Interviewer: The target is a bacterial ImmA/IrrE family metallo-endopeptidase.

Target sequence: MVHYDQLLDFTNSLGVVVVEKRFKSNAQGFCKGNKIGINKDMLTVQKACILAEEVAHFILTVGNILDQTIINNRKQELLARQWAYQCLVPLDHIIKAHKLGISGRYDLADFLEVTEEFLQASIDRYTSKYGLFLKVDERYTIHFDPLRVIEVL

Starting minibinder: MNLEDLFKLKEELKGSEEDRELLYFLAMIPAFPKSYFKSIKKEFERRFKSKKAKRIYKRIMKELQ

The predicted pose of the binder on its target:
């Protein structure tokens, strides 16, 4: 089951209807009420990336974990993107790719089933959050610019 | 939470309206900085009373430490 299908299953469990349709504009997706629209003409990995972002927006608005007067629109957008990046580009999967001998931006994005643009955006966010590198555990450190995994044996 | 974690949580939380509300409350917690965790705990305790909800909440918060 590809990541898009898994994310669809999760989204449906939230009571959200996902509709794929051909958009006349350059729009890729939208969220209105309990409906998410995805542009039918995109590649499956593009759909997964957009769906993750739209789901995060839905959860933040419907979940309403904290009072909306405390969390402004800009912070909500950052939290939604952080959620989507952690969902599709988790740090332990970057390490897993390294263990499988996967190198290079294209092959890593393919392994993660995301677009290269989404992968780069995730790395940029992790750099902002953690700095130039993050020691994940005793054995693995992830450097973010350029992206690489360093293993200490 | 990665996609595998979300899928497992989804499978654990099916069968009621409370489970659905709990699902999207819990799914968002990892996106918040730890500075929000006191506020999140207060809101959780206000909204969810069941033993099931409390057990799963404790597990997720332990994993986020």
């Amino acid at each position: 089951m590809v990541h898009y299908d898994q994310l669809l299953d999760f989204t449906n469990s939230l009571g959200v209807v996902v509709v794929e349709k051909r958009f006349k504009s350059n729009a890729q997706g939208f969220c209105k009420g309990n409906k998410i629209g995805i542009n039918k003409d995109m590649l499956t990995v593009q759909k997964a990336c957009i769906l993750a972002e739209e789901v995060a927006h839905f959860i933040l608005t419907v979940g309403n974990i904290l009072d909306q007067t405390i969390i402004n629109n800009r912070k909500q957008e950052l939290l939604a993107r952080q959620w989507a990046y952690q969902c599709l580009v988790p740090l332990d999967h970057i390490i897993k790719a390294h263990k499988l001998g996967i190198s290079g931006r294209y092959d890593l994005a393919d392994f993660l089933e995301v677009t290269e643009e989404f992968l780069q955006a995730s790395i940029d966010r992790y750099t902002s959050k953690y700095g130039l590198f993050l020691k994940v555990d005793e054995r693995y450190t992830i450097h973010f610019d350029p992206l690489r995994v360093i293993e200490v044996l | 939470m990665n996609l595998e974690d979300l899928f497992k949580l989804k499978e654990e939380l099916k069968g009621s309206e409370e489970d659905r509300e709990l699902l999207y409350f819990l799914a968002m917690i990892p996106a918040f900085p730890k500075s929000y965790f006191k506020s999140i705990k207060k809101e959780f305790e206000r909204r969810f009373k069941s033993k099931k909800a409390k057990r799963i909440y404790k597990r997720i918060m332990k994993e986020l430490q």

Designer: All structures here are predicted, and each effect on binding is computed from them rather than measured.

Interviewer: The first trial is L to A at position 23, in the binder's second helix. The leucine touches target F10 and L14. What happens?

Designer: The design ranks worse. Alanine makes no steady contact with the target, probably because it is too short to reach that hydrophobic pair.

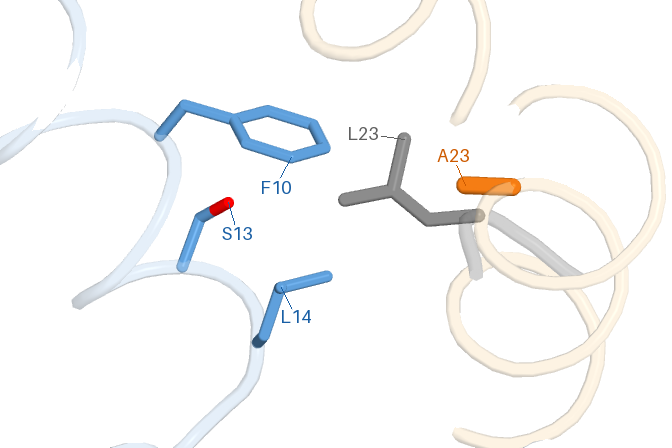
L to A at position 23 near target F10, S13 and L14, with the old side chain gray, the new one orange and target residues blue. The close-ups each come from a single predicted structure, whose polar contacts are dashed; the text counts only contacts that most of the models share.

Interviewer: And S to T at position 39, in the third helix, where serine only grazes target L66?

Designer: It ranks about the same and is not kept. Threonine meets L66 more fully, but contacts with target H3 and F10 are lost elsewhere, perhaps offsetting that.

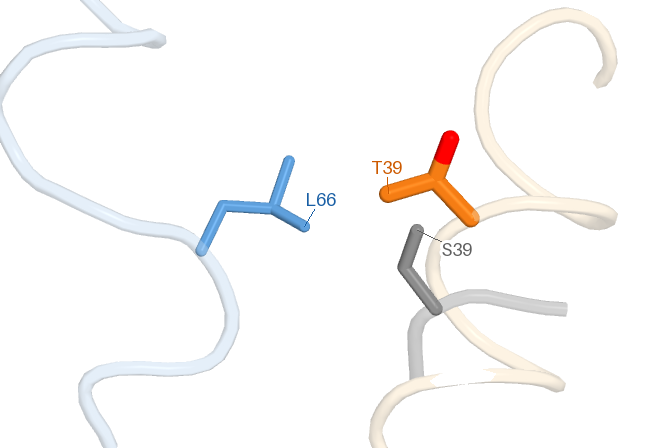
S to T at position 39, beside target L66.

Interviewer: Binder N2, in the opening loop, rests against target P90. What about N to W at position 2?

Designer: That is expected to be a weaker binder. Tryptophan reaches target H93 as well as P90, so the contacts don't explain the drop.

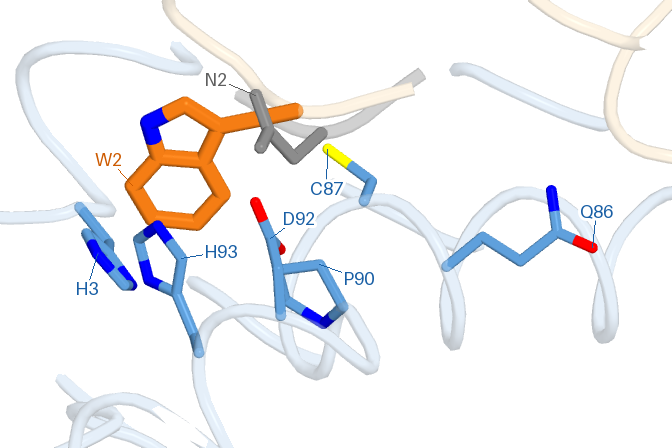
N to W at position 2, near target P90 and H93.

Interviewer: Next is M to R at position 28, in the second helix. Methionine lies against target I59, L60, I65 and W83.

Designer: This ranks better and becomes the running best. Arginine leaves target L60 and W83, keeps I59 and I65, adds G63 and N64, and hydrogen-bonds to the G63 backbone. Its hydrocarbon stem likely suits the isoleucines while its tip satisfies the loop's polar backbone.

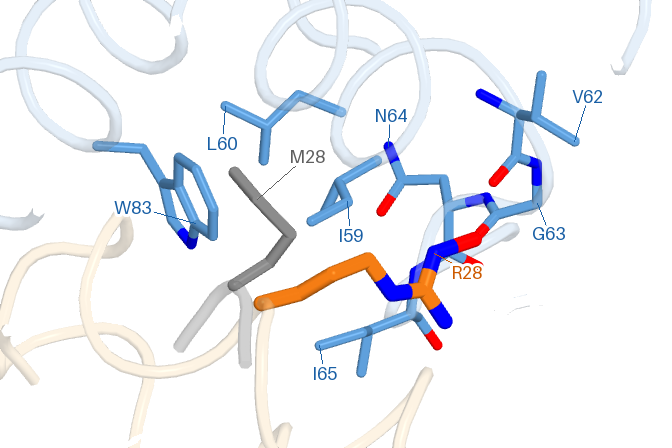
M to R at position 28, among target I59, G63, N64 and I65.

Interviewer: With that arginine in place, how does Y to D at position 36 fare? This third-helix tyrosine touches target L66.

Designer: It ranks worse. Aspartate still touches L66, but binder R20 loses target L14 and binder R28 loses target N64. The cost may lie in those indirect changes.

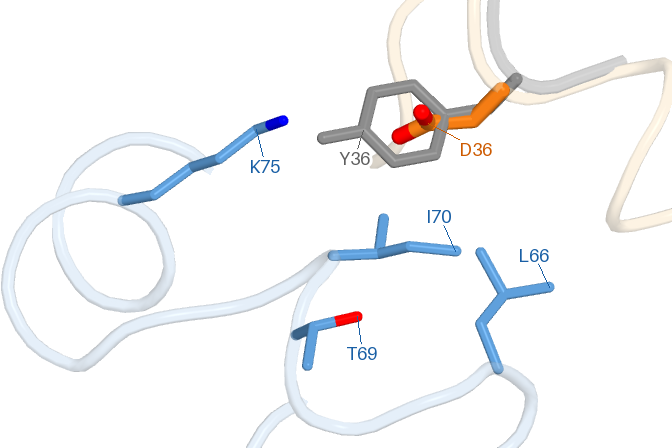
Y to D at position 36, near target L66 and K75.

Interviewer: What about A to L at position 27, in the second helix? Alanine touches target F10, and its backbone hydrogen-bonds to target W83.

Designer: The result is expected to be a stronger binder, so L27 joins R28 in the running best. Leucine keeps both interactions and reaches target I59, apparently filling hydrophobic space that alanine leaves empty. Elsewhere, binder F7 meets target F10, and binder M1 and Y24 gain hydrogen bonds.

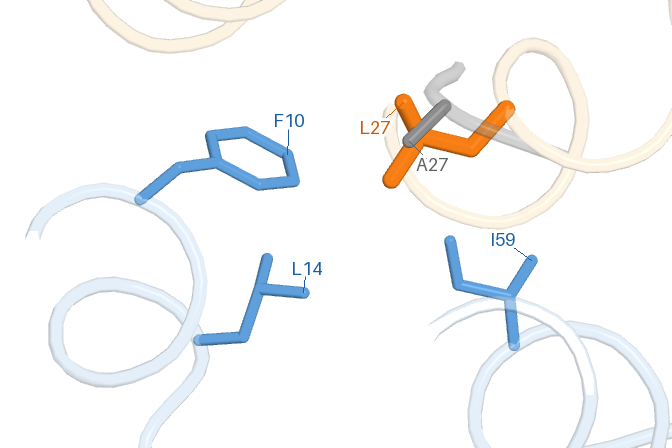
A to L at position 27, with target F10, L14 and I59.

Interviewer: In the first helix, binder K10 touches target S13. What does K to L at position 10 do?

Designer: The ranking hardly moves, and lysine stays. Leucine keeps S13 and adds target F10, but the extra hydrophobic contact brings no evident benefit.

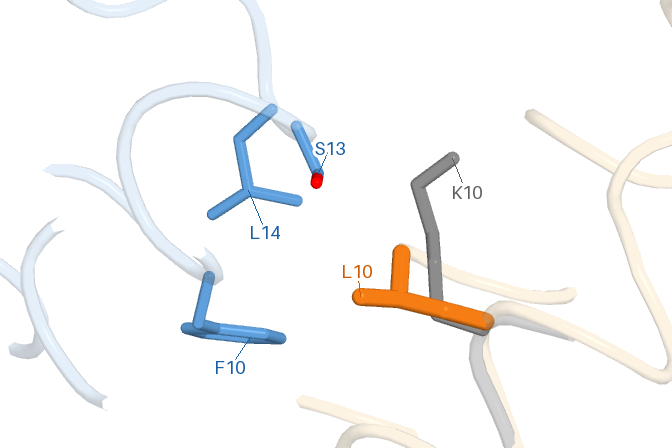
K to L at position 10, near target F10 and S13.

Interviewer: Now L to Y at position 27, where leucine contacts target F10 and I59 and bonds to W83 through its backbone.

Designer: That ranks far worse than the running best. Tyrosine retains F10 and the W83 bond but trades I59 for target L14. Its rigid ring probably cannot fit where leucine does, and the interactions gained by binder M1, F7 and Y24 disappear.

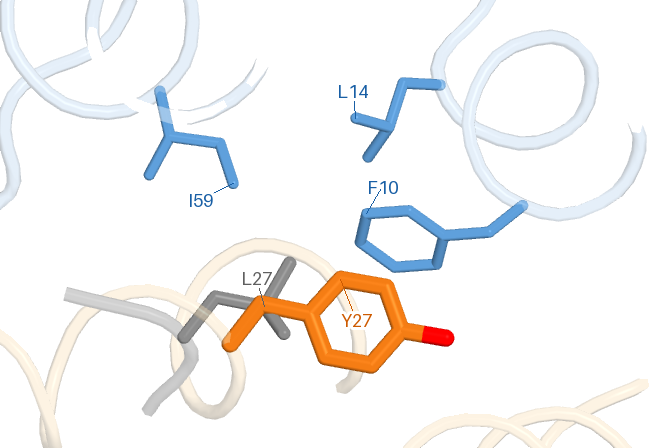
L to Y at position 27, with target F10, L14 and I59.

Interviewer: How about S to E at position 39, replacing the serine that brushes target L66?

Designer: There is no real change in rank, so serine remains. Glutamate lies against L66, while binder Y36 loses some contact with target K75. As with threonine, closer contact here seems to offer little.

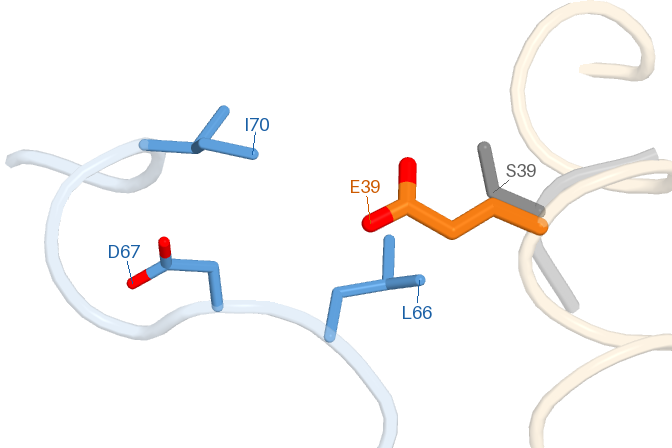
S to E at position 39, near target L66, D67 and I70.

Interviewer: Binder L3, in the first helix, sits among target H3, L7, C87 and L88. What follows from L to F at position 3?

Designer: It is expected to be a much weaker binder. Phenylalanine keeps those neighbors and adds target Q6, while binder R28 switches its hydrogen bond from the backbone of target I59 to that of L60. The bulkier ring may shift how the binder sits, though the contacts give no clear cause.

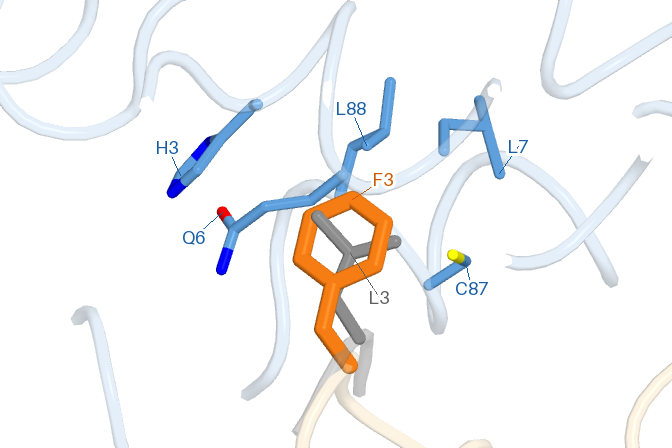
L to F at position 3, among target H3, Q6, L7, C87 and L88.

Interviewer: And M to W at position 1? The backbone of this terminal methionine hydrogen-bonds to target Q86.

Designer: The design ranks far worse. The backbone now bonds to that of target C87, and binder F7, Y24 and P30 lose contact with target F10, V62 and Q86, respectively. Accommodating the large ring may disturb the wider interface.

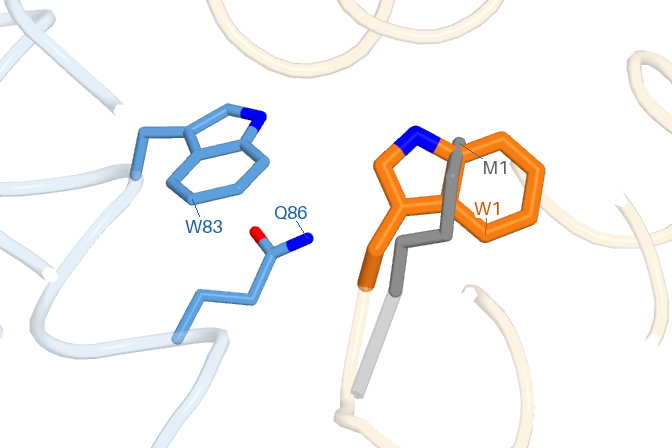
M to W at position 1, near target W83 and Q86.

Interviewer: What about L to H at position 3, replacing the leucine amid target H3, L7, C87 and L88?

Designer: It ranks much worse. Histidine hydrogen-bonds to target H3 and the C87 backbone but loses L7 and L88. Polar bonds apparently cannot make up for leucine's hydrophobic fit.

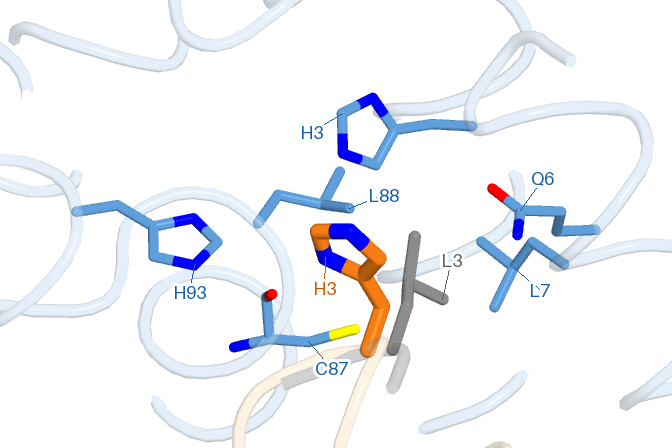
L to H at position 3, among target H3, L7, C87 and L88.

Interviewer: Then L to F at position 27, again replacing the leucine against target F10 and I59?

Designer: This is expected to be a far weaker binder. Like tyrosine, phenylalanine touches target F10 and L14 and misses I59; it also loses the backbone bond to W83. That suggests the trouble with tyrosine is the ring itself, more than its hydroxyl.

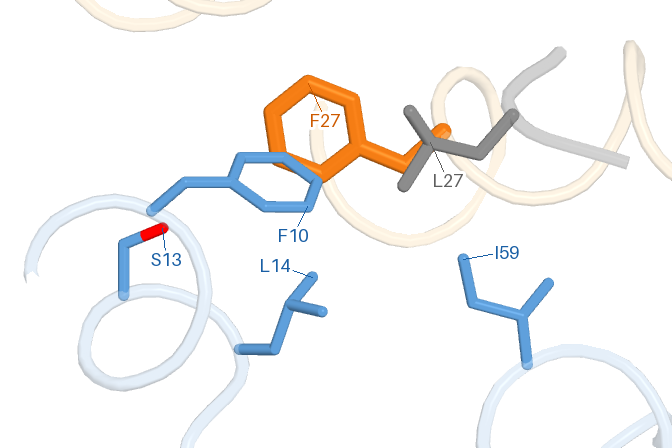
L to F at position 27, with target F10, L14 and I59.

Interviewer: How does L to A at position 3 fare, given leucine's contacts with target H3, L7, C87 and L88?

Designer: It ranks far worse. Alanine makes only a backbone hydrogen bond to C87, and its methyl group presumably leaves the site unfilled.

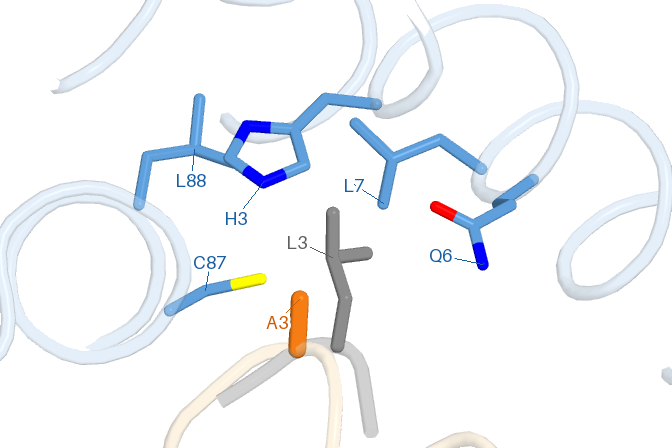
L to A at position 3, among target H3, L7, C87 and L88.

Interviewer: Consider Y to E at position 36. In the running best, tyrosine touches target L66 and K75 and hydrogen-bonds to the latter.

Designer: The two designs rank about level, and tyrosine stays. Glutamate has no lasting target contact, and binder F32 loses target I71, so those interactions look dispensable here. The contacts don't explain why aspartate does worse, though that trial starts from an earlier design.

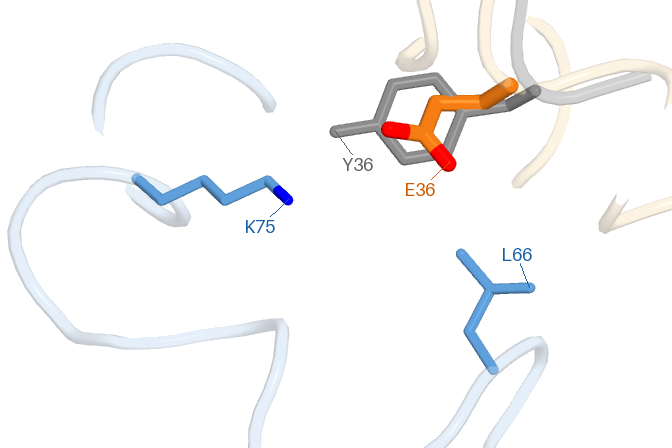
Y to E at position 36, near target L66 and K75.

Interviewer: And N to L at position 2? Asparagine now touches target P90 and H93, with a hydrogen bond to H93.

Designer: A much weaker binder is expected. Leucine touches both residues but loses that bond. Since tryptophan also ranks worse, this loop position may prefer a small polar side chain.

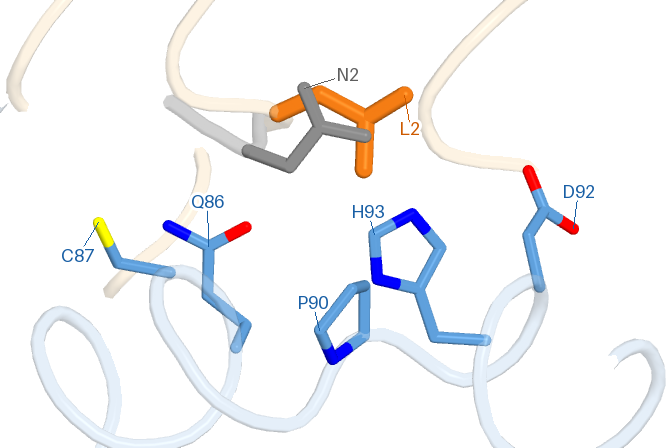
N to L at position 2, near target P90 and H93.

Interviewer: Which design is best overall?

Designer: The one carrying M to R at position 28 and A to L at position 27. It ranks far better than the start, and its interface is predicted with confidence.

Final sequence: MNLEDLFKLKEELKGSEEDRELLYFLLRIPAFPKSYFKSIKKEFERRFKSKKAKRIYKRIMKELQ

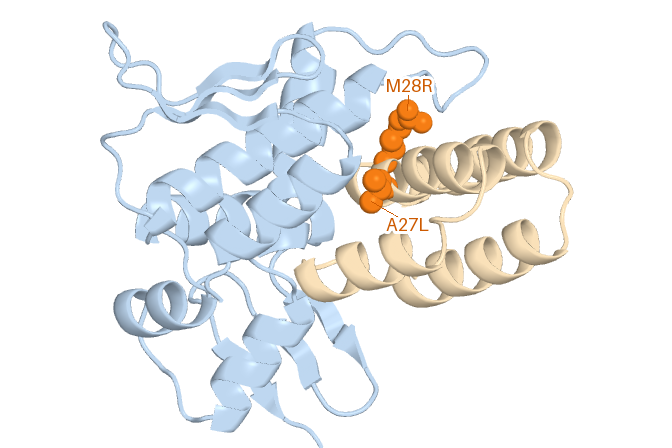
The final complex, with the target pale blue, the binder pale orange and the changed side chains, binder L27 and R28, as orange spheres.

Interviewer: So what does this target want from a binder?

Designer: The predictions favor leucine at binder position 3, against target L7, C87 and L88, and at 27, against target F10 and I59. At 28 they favor arginine, which combines contact with target I59 and I65 with a hydrogen bond to the target's backbone. They also favor keeping binder M1, the small polar N2 and the hydrophobic L23. Binder L6, Y24, A31 and F32 add hydrophobic contact, though no trial tests them.

The changes to avoid are aromatic rings or alanine at 3 and 27, alanine at 23, tryptophan at 1, large hydrophobic residues at 2 and aspartate at 36. Extra contact at 10 or 39 brings no predicted gain. In these models, a side chain's fit seems to matter more than how many residues it touches.